Scientist: The target is a macro domain-containing protein from Thermus: MRIAKGNFMASSSGLVLATGNGMVRKDGHLTMGAGAAKALAQAYPHLPRAFGRMAQSKPRMSGGWHLYGVLTLQVAPGLHAGLFQTKGDWRDRADLGIIRYSATTLAQYLERNPQEVHLAFPGVGLGGLEEEEVLEVLEPILGGLPVVLYKL

The starting minibinder is: MLTPEEIEKLANEYLEEVLEVYDFYSKRYSQKKAIKLAFSYAQTIMQADVNNPELEKLTRKKFLEKVKKRQ

Folding the sequences together gives this model.
């Protein structure tokens, strides 16, 4: 795992991950209305519907959101796009427990699907967490894996 | 656990969605690549929803038939 400056979506191969929430709308679309998630939805308009379907197959929590960890879909030859979950409700702050779960899900995914991951730095900025708090959670799980965290 | 009638109905519903995704990719890639990307999408959502091999097989068959007719 390493940190870089730049756009997490700049890669033409591997897996690009925006941060995501667990809220599925009444129309079945996963909420992808802001930030990195919105950028993915604008590039690939079928993602909110696909990710809503996949999230709904995952455990529903008492707050009315789904816990999925990581969702992925192939979006171009050699390129996957996805979400790394940082929160339940889109109005919430990021949650370190959810980030730990998502990091574990990502590590399991990479065992079966070796590829470089370009991940928008989870939980900082609007998420309200400090970079150091997030890194303390991520390092034990992702430290030896081909994950690049992107800061602007 | 799905009846043949339920599989047929679901396959037709998935077919509509998959053709929309195919149309997105067909504007950007060759027909062969667009088919592959659209059906990769279809497998992912069907496995998330129902995970039924007969549904996947029927949906794939219907999708390929529709794409050939659009040529």
């Amino acid at each position: 795992m390493r940190i870089a400056k730049g756009n997490f979506m700049a890669s033409s191969s591997g897996l690009v991950l925006a941060t995501g929430n667990g809220m599925v709308r009444k129309d079945g679309h996963l909420t992808m209305g802001a930030g990195a998630a919105k950028a993915l939805a604008q590039a690939y308009p079928h993602l909110p519907r696909a990710f809503g379907r996949m999230a709904q197959s995952k455990p529903r929590m008492s707050g009315g959101w789904h816990l999925y960890g990581v969702l992925t879909l192939q979006v171009a030859p050699g390129l996957h796009a996805g979400l790394f979950q940082t929160k339940g409700d889109w109005r919430d702050r990021a949650d370190l427990g959810i980030i730990r779960y998502s990091a574990t899900t990502l590590a399991q995914y990479l065992e079966r699907n070796p590829q470089e991951v370009h991940l928008a730095f989870p939980g900082v900025g609007l998420g309200g967490l400090e970079e150091e708090e997030v890194l303390e959670v991520l390092e034990p799980i992702l430290g030896g894996l081909p994950v690049v965290l992107y800061k602007l | 656990m799905l009846t043949p009638e339920e599989i047929e109905k679901l396959a037709n519903e998935y077919l509509e969605e998959v053709l929309e995704v195919y149309d997105f990719y067909s504007k950007r890639y060759s027909q062969k690549k667009a088919i592959k990307l659209a059906f990769s999408y279809a497998q992912t959502i069907m496995q998330a929803d129902v995970n039924n091999p007969e549904l996947e097989k029927l949906t794939r068959k219907k999708f390929l038939e529709k794409v050939k007719k659009r040529q």

Where do they meet?

Colleague: All structures and binding effects here are computed, not measured. Two binder helices lie against a target helix bearing His46, Arg49, Ala50, Arg53 and Met54, the loop just before it, and a strand running through Leu73 to Ala76, followed by Pro77.

Scientist: What does Y25W/L37Y do?

Colleague: That variant is predicted to bind much more weakly. In the parent sequence, binder Tyr25 hydrogen-bonds to target His46 and the Val75 backbone, while binder Leu37 rests against Gln74 and Ala76. Tryptophan lacks tyrosine's hydroxyl, and both swaps add bulk, but no reliable pose emerges to show which matters.

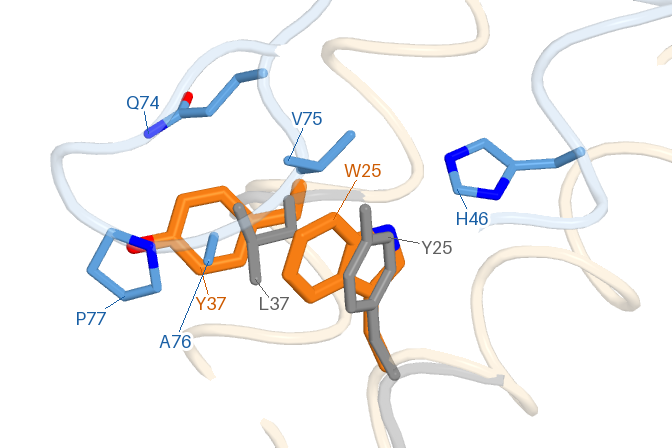
Y25W/L37Y near target His46 and Gln74 to Pro77, with old side chains gray, new ones orange and target residues blue. In every panel, a dashed line is a polar contact in that particular model; the text counts only contacts that most of the models share.

Scientist: And Y25W/Y29R?

Colleague: Predicted binding is again much weaker, with the pose uncertain. Arginine replaces a binder loop tyrosine that touches target Pro77. Both variants remove Tyr25, which suggests its hydrogen bonds matter, though neither isolates it.

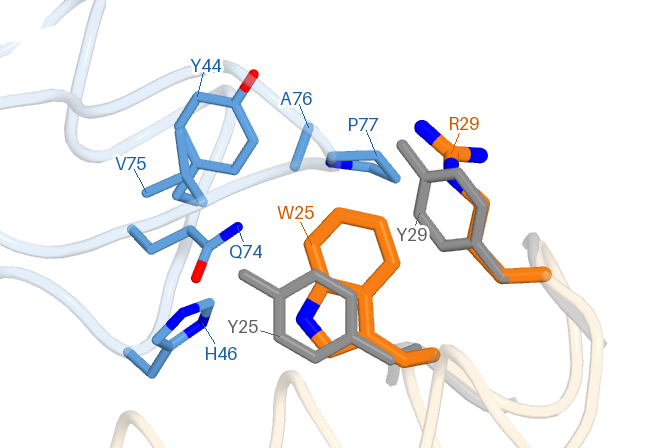
Y25W/Y29R laid onto the parent's pose, near target His46, Val75 and Pro77.

Scientist: What about V21S, in the first helix?

Colleague: It is predicted to bind far more weakly. Binder Val21 sits against target His46, and with serine the binder has no dependable placement. A smaller, polar side chain probably cannot supply the same nonpolar cover for that ring.

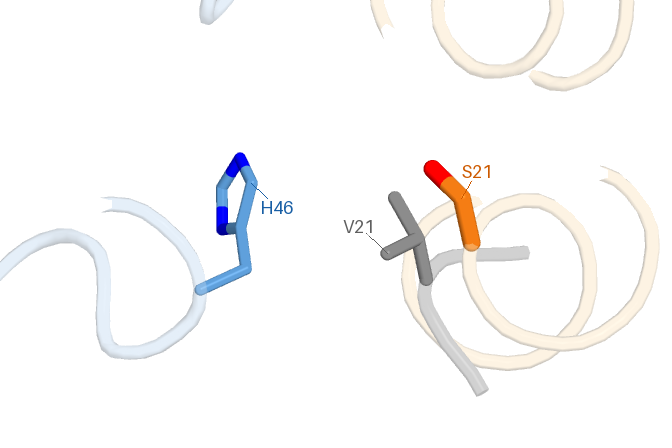
V21S beside target His46.

Scientist: How does F24Y fare?

Colleague: It is expected to bind more weakly. Binder Phe24 lies across target Tyr44, Pro45 and His46. Tyrosine adds a hydrogen bond to the target's Ala43 backbone but loses Tyr44, and binder Val21 loses His46. The new bond apparently does not repay the lost packing.

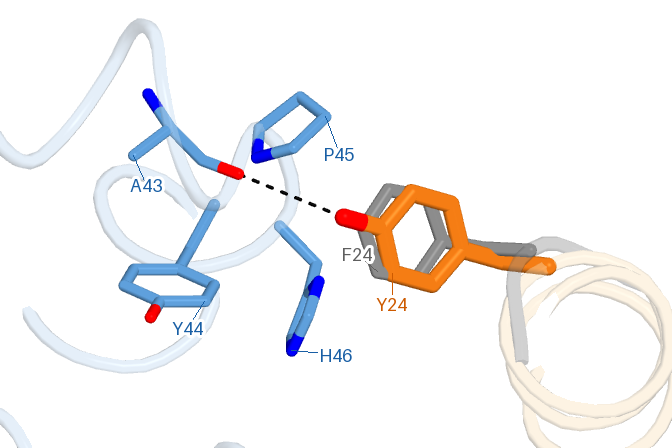
F24Y with target Ala43, Tyr44, Pro45 and His46.

Scientist: What happens with E17D/Y41H?

Colleague: The prediction is much weaker binding. Binder Glu17 forms salt bridges with target Arg49 and Arg53, and Tyr41, in the second helix, meets target His46, Ala50 and Leu73. Aspartate keeps the charge with less reach, and histidine offers a smaller ring. Either could explain why no clear pose remains.

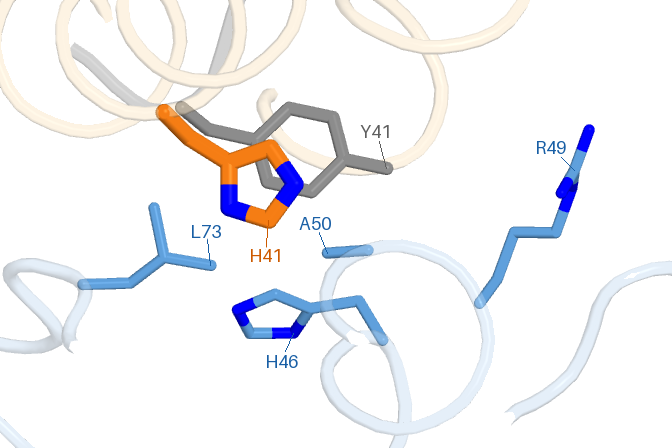
Y41H near target His46, Arg49, Ala50 and Leu73.

Scientist: And Y29M/A48V?

Colleague: This variant is predicted to bind more tightly and becomes the parent sequence. Binder Ala48 touches target Met54, whereas the larger valine reaches Arg53 too. Meanwhile, Met29 gives up the tyrosine's contact with Pro77, and binder Thr44 loses Met54. Fuller packing at position 48 is a plausible cause, but the swaps come together.

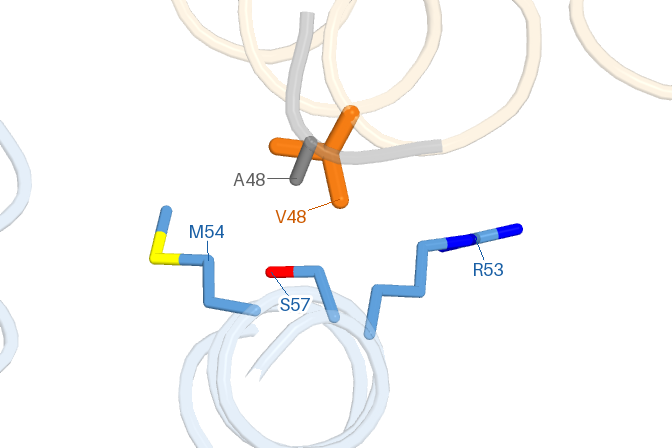
A48V with target Arg53, Met54 and Ser57.

Scientist: What does Y41H do alone?

Colleague: It is predicted to bind much more weakly, with no trustworthy pose. So this swap is damaging even with Glu17 intact. The smaller, more polar histidine probably cannot fill the space among target His46, Ala50 and Leu73 as tyrosine does.

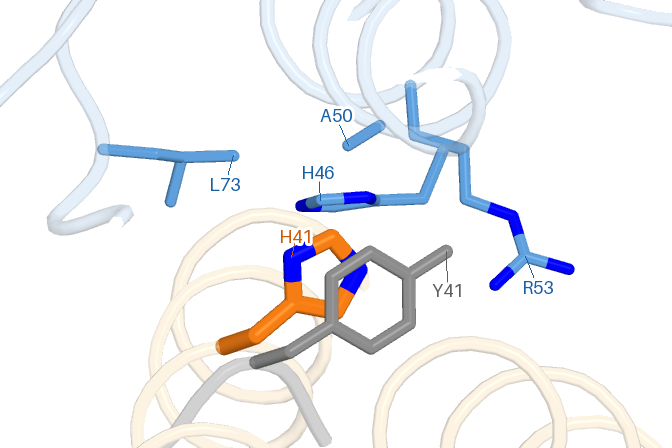
Y41H near target His46, Ala50, Arg53 and Leu73.

Scientist: And lysines, with E17K/Y41K?

Colleague: Computed binding is far weaker, and the placement is unresolved. Lys17 would bring positive charge toward the target arginines that glutamate pairs with, while Lys41 trades an aromatic face for a flexible, charged chain. Both look unfavorable, though their effects cannot be separated.

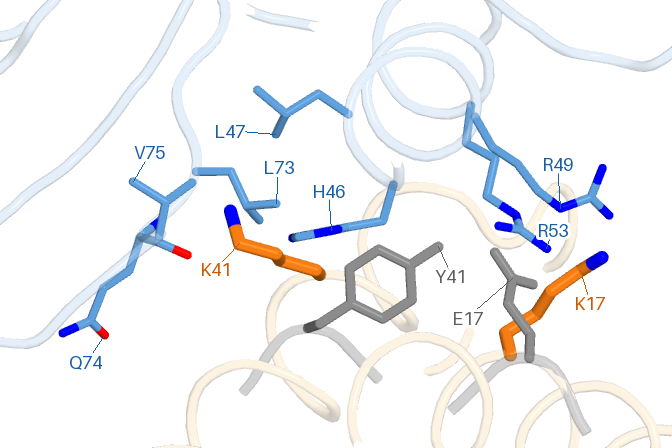
E17K/Y41K laid onto the parent's pose, near target His46, Arg49, Arg53 and Leu73.

Scientist: What about I45V/M46I?

Colleague: Tighter binding is predicted, so both swaps carry forward. Binder Val45 touches target Ala50 and Arg53 just as isoleucine does, and neither methionine nor isoleucine at binder position 46 consistently meets the target. The contacts do not explain the gain.

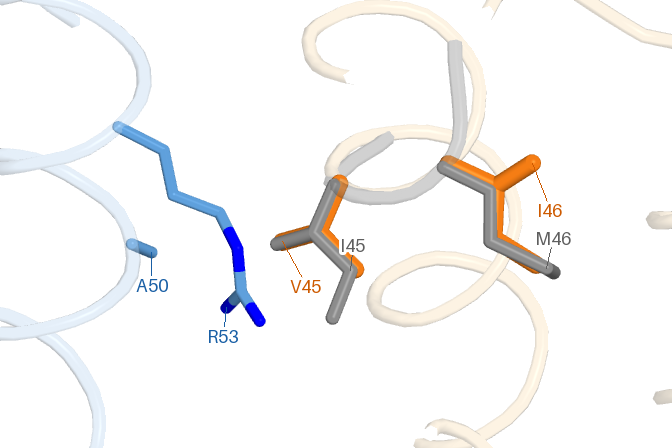
I45V/M46I with target Ala50 and Arg53.

Scientist: How does L37Y/Y41S compare?

Colleague: It is expected to bind much more weakly and has no convincing pose. Serine removes binder Tyr41's ring, while tyrosine enlarges Leu37, which in this parent lies along target Gln74, Val75 and Ala76. A gap at one position and crowding at the other are both possible.

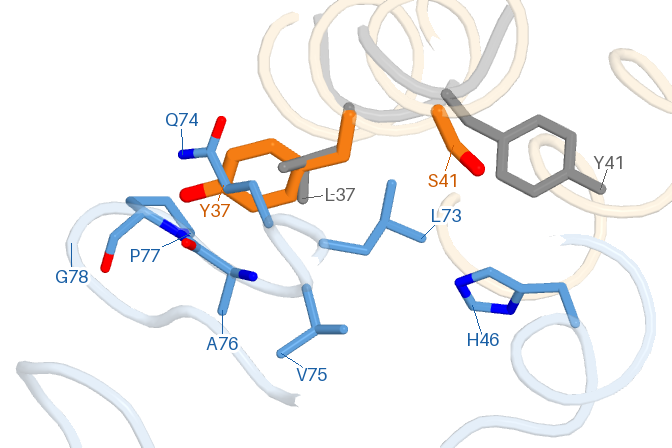
L37Y/Y41S laid onto the parent's pose, near target His46 and Leu73 to Pro77.

Scientist: And M29F, in the binder's loop?

Colleague: Predicted binding is about the same, so methionine stays. Phenylalanine reaches target Ala76 and Pro77, where methionine has no lasting contact, but binder Leu37 loses Val75. Extra contact at this edge seems to bring little overall.

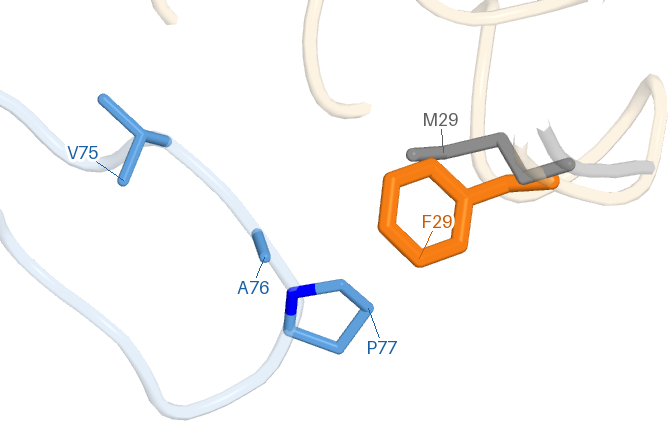
M29F with target Val75, Ala76 and Pro77.

Scientist: What does K33M/L37Y do?

Colleague: It is predicted to bind far more weakly. Binder position 33 only grazes target Pro77 with either side chain. Tyr37 keeps leucine's contacts with Gln74 and Ala76 but exchanges Val75 for Pro77. Every variant containing L37Y fares poorly, hinting that the ring fits this strand badly, though it never appears alone.

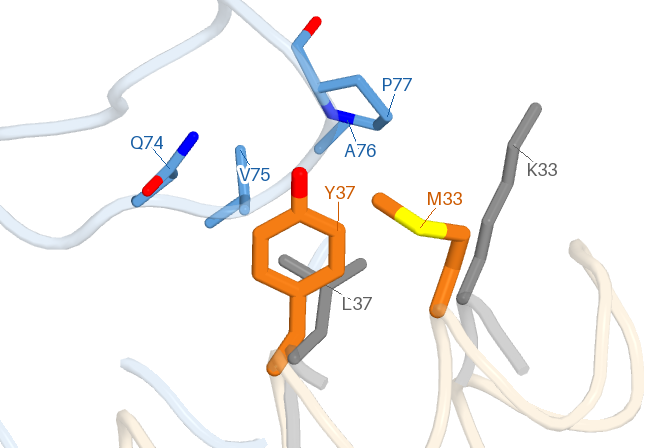
K33M/L37Y with target Gln74, Val75, Ala76 and Pro77.

Scientist: What about D49V?

Colleague: The variant is predicted to bind more tightly and is the new parent sequence. Binder Asp49 forms a salt bridge with target Arg53, and valine keeps only the packing. Binder Tyr14 now meets Arg53 as well, and Ser40 touches and hydrogen-bonds to target Gln74, while Leu37 loses Val75 and Val48 loses Arg53. Perhaps covering the arginine's nonpolar stem is worth more than the charge pair, given that Glu17 already supplies an acid.

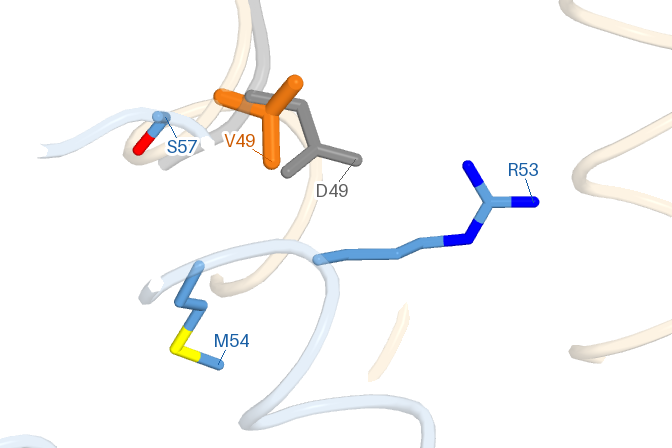
D49V near target Arg53, Met54 and Ser57, with the old binder laid onto the new pose.

Scientist: And its neighbor, V50Y?

Colleague: Predicted binding is tighter, and the swap is kept. Neither side chain at binder position 50 holds a contact with the target. Elsewhere in the binder, Thr44 regains target Met54, Tyr41 loses Leu73, and Ser40 loses its packing against Gln74 but keeps the hydrogen bond. Any benefit appears indirect, and these shifts do not clearly explain it.

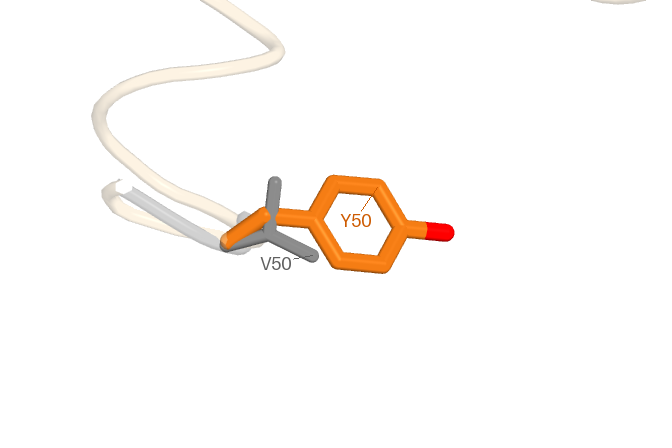
V50Y, with no target residue close enough to be drawn.

Scientist: How about L37W/Y41N?

Colleague: It is expected to bind much more weakly, with no settled pose. Tryptophan puts a bulky ring where binder Leu37 meets target Gln74 and Ala76, and the small, polar asparagine replaces Tyr41's ring against His46 and Ala50. That fits the earlier pattern without assigning blame to either swap.

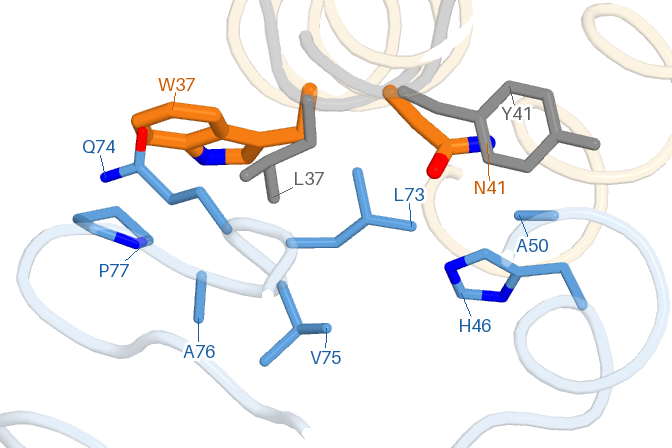
L37W/Y41N near target His46, Ala50, Gln74 and Ala76.

Scientist: And N52D?

Colleague: Predicted binding is essentially unchanged, so asparagine stays. This binder loop position has no regular target partner before or after, so the added charge presumably has little to act on.

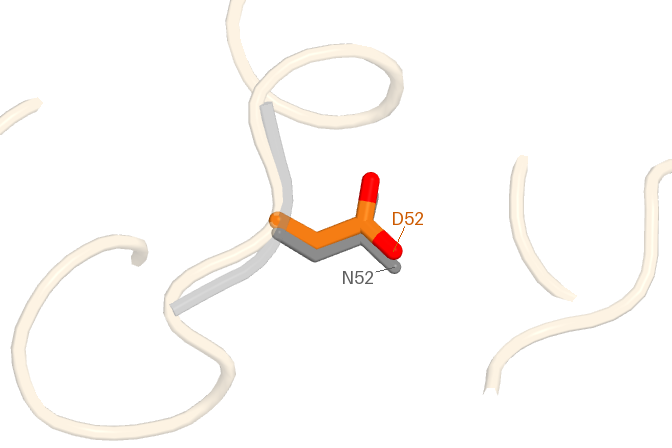
N52D, with no target residue near enough to be drawn.

Scientist: Which design comes out best?

Colleague: The one carrying Y29M/I45V/M46I/A48V/D49V/V50Y. It is predicted to bind much more tightly than the start, with a confidently modelled interface. Its sequence is: MLTPEEIEKLANEYLEEVLEVYDFYSKRMSQKKAIKLAFSYAQTVIQVVYNNPELEKLTRKKFLEKVKKRQ

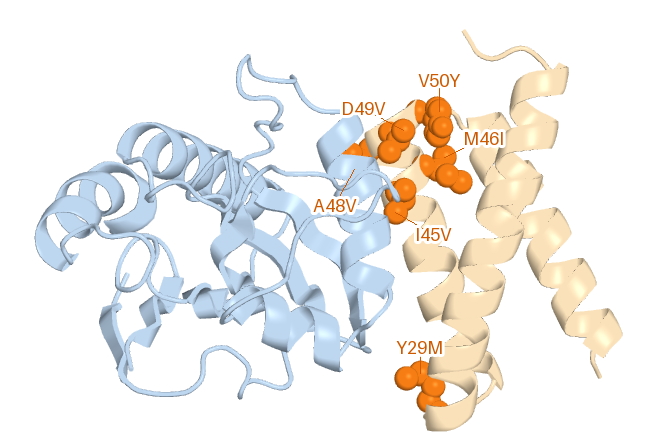
The final complex, with the target pale blue, the binder pale orange and side chains that differ from the start as orange spheres.

Scientist: So what does this target want from a binder?

Colleague: The predictions favor surrounding target His46 with nonpolar and aromatic side chains: binder Val21, Phe24, Tyr25 and Tyr41. Single swaps support keeping positions 21, 24 and 41, and argue against making them more polar. Paired swaps, less conclusively, favor Tyr25 for its hydrogen bonds, Glu17 as a long acid facing target Arg49 and Arg53, and Leu37 over a bulky aromatic against the strand.

Along target Ala50, Arg53, Met54 and Ser57, they favor compact nonpolar side chains, here binder valines 45, 48 and 49, with Tyr14, Ser40 and Thr44 adding nearby contacts. Tyr50 is favored too, for unclear reasons. Avoid trading packing around target His46 for a polar contact, or assuming that every salt bridge is worth keeping.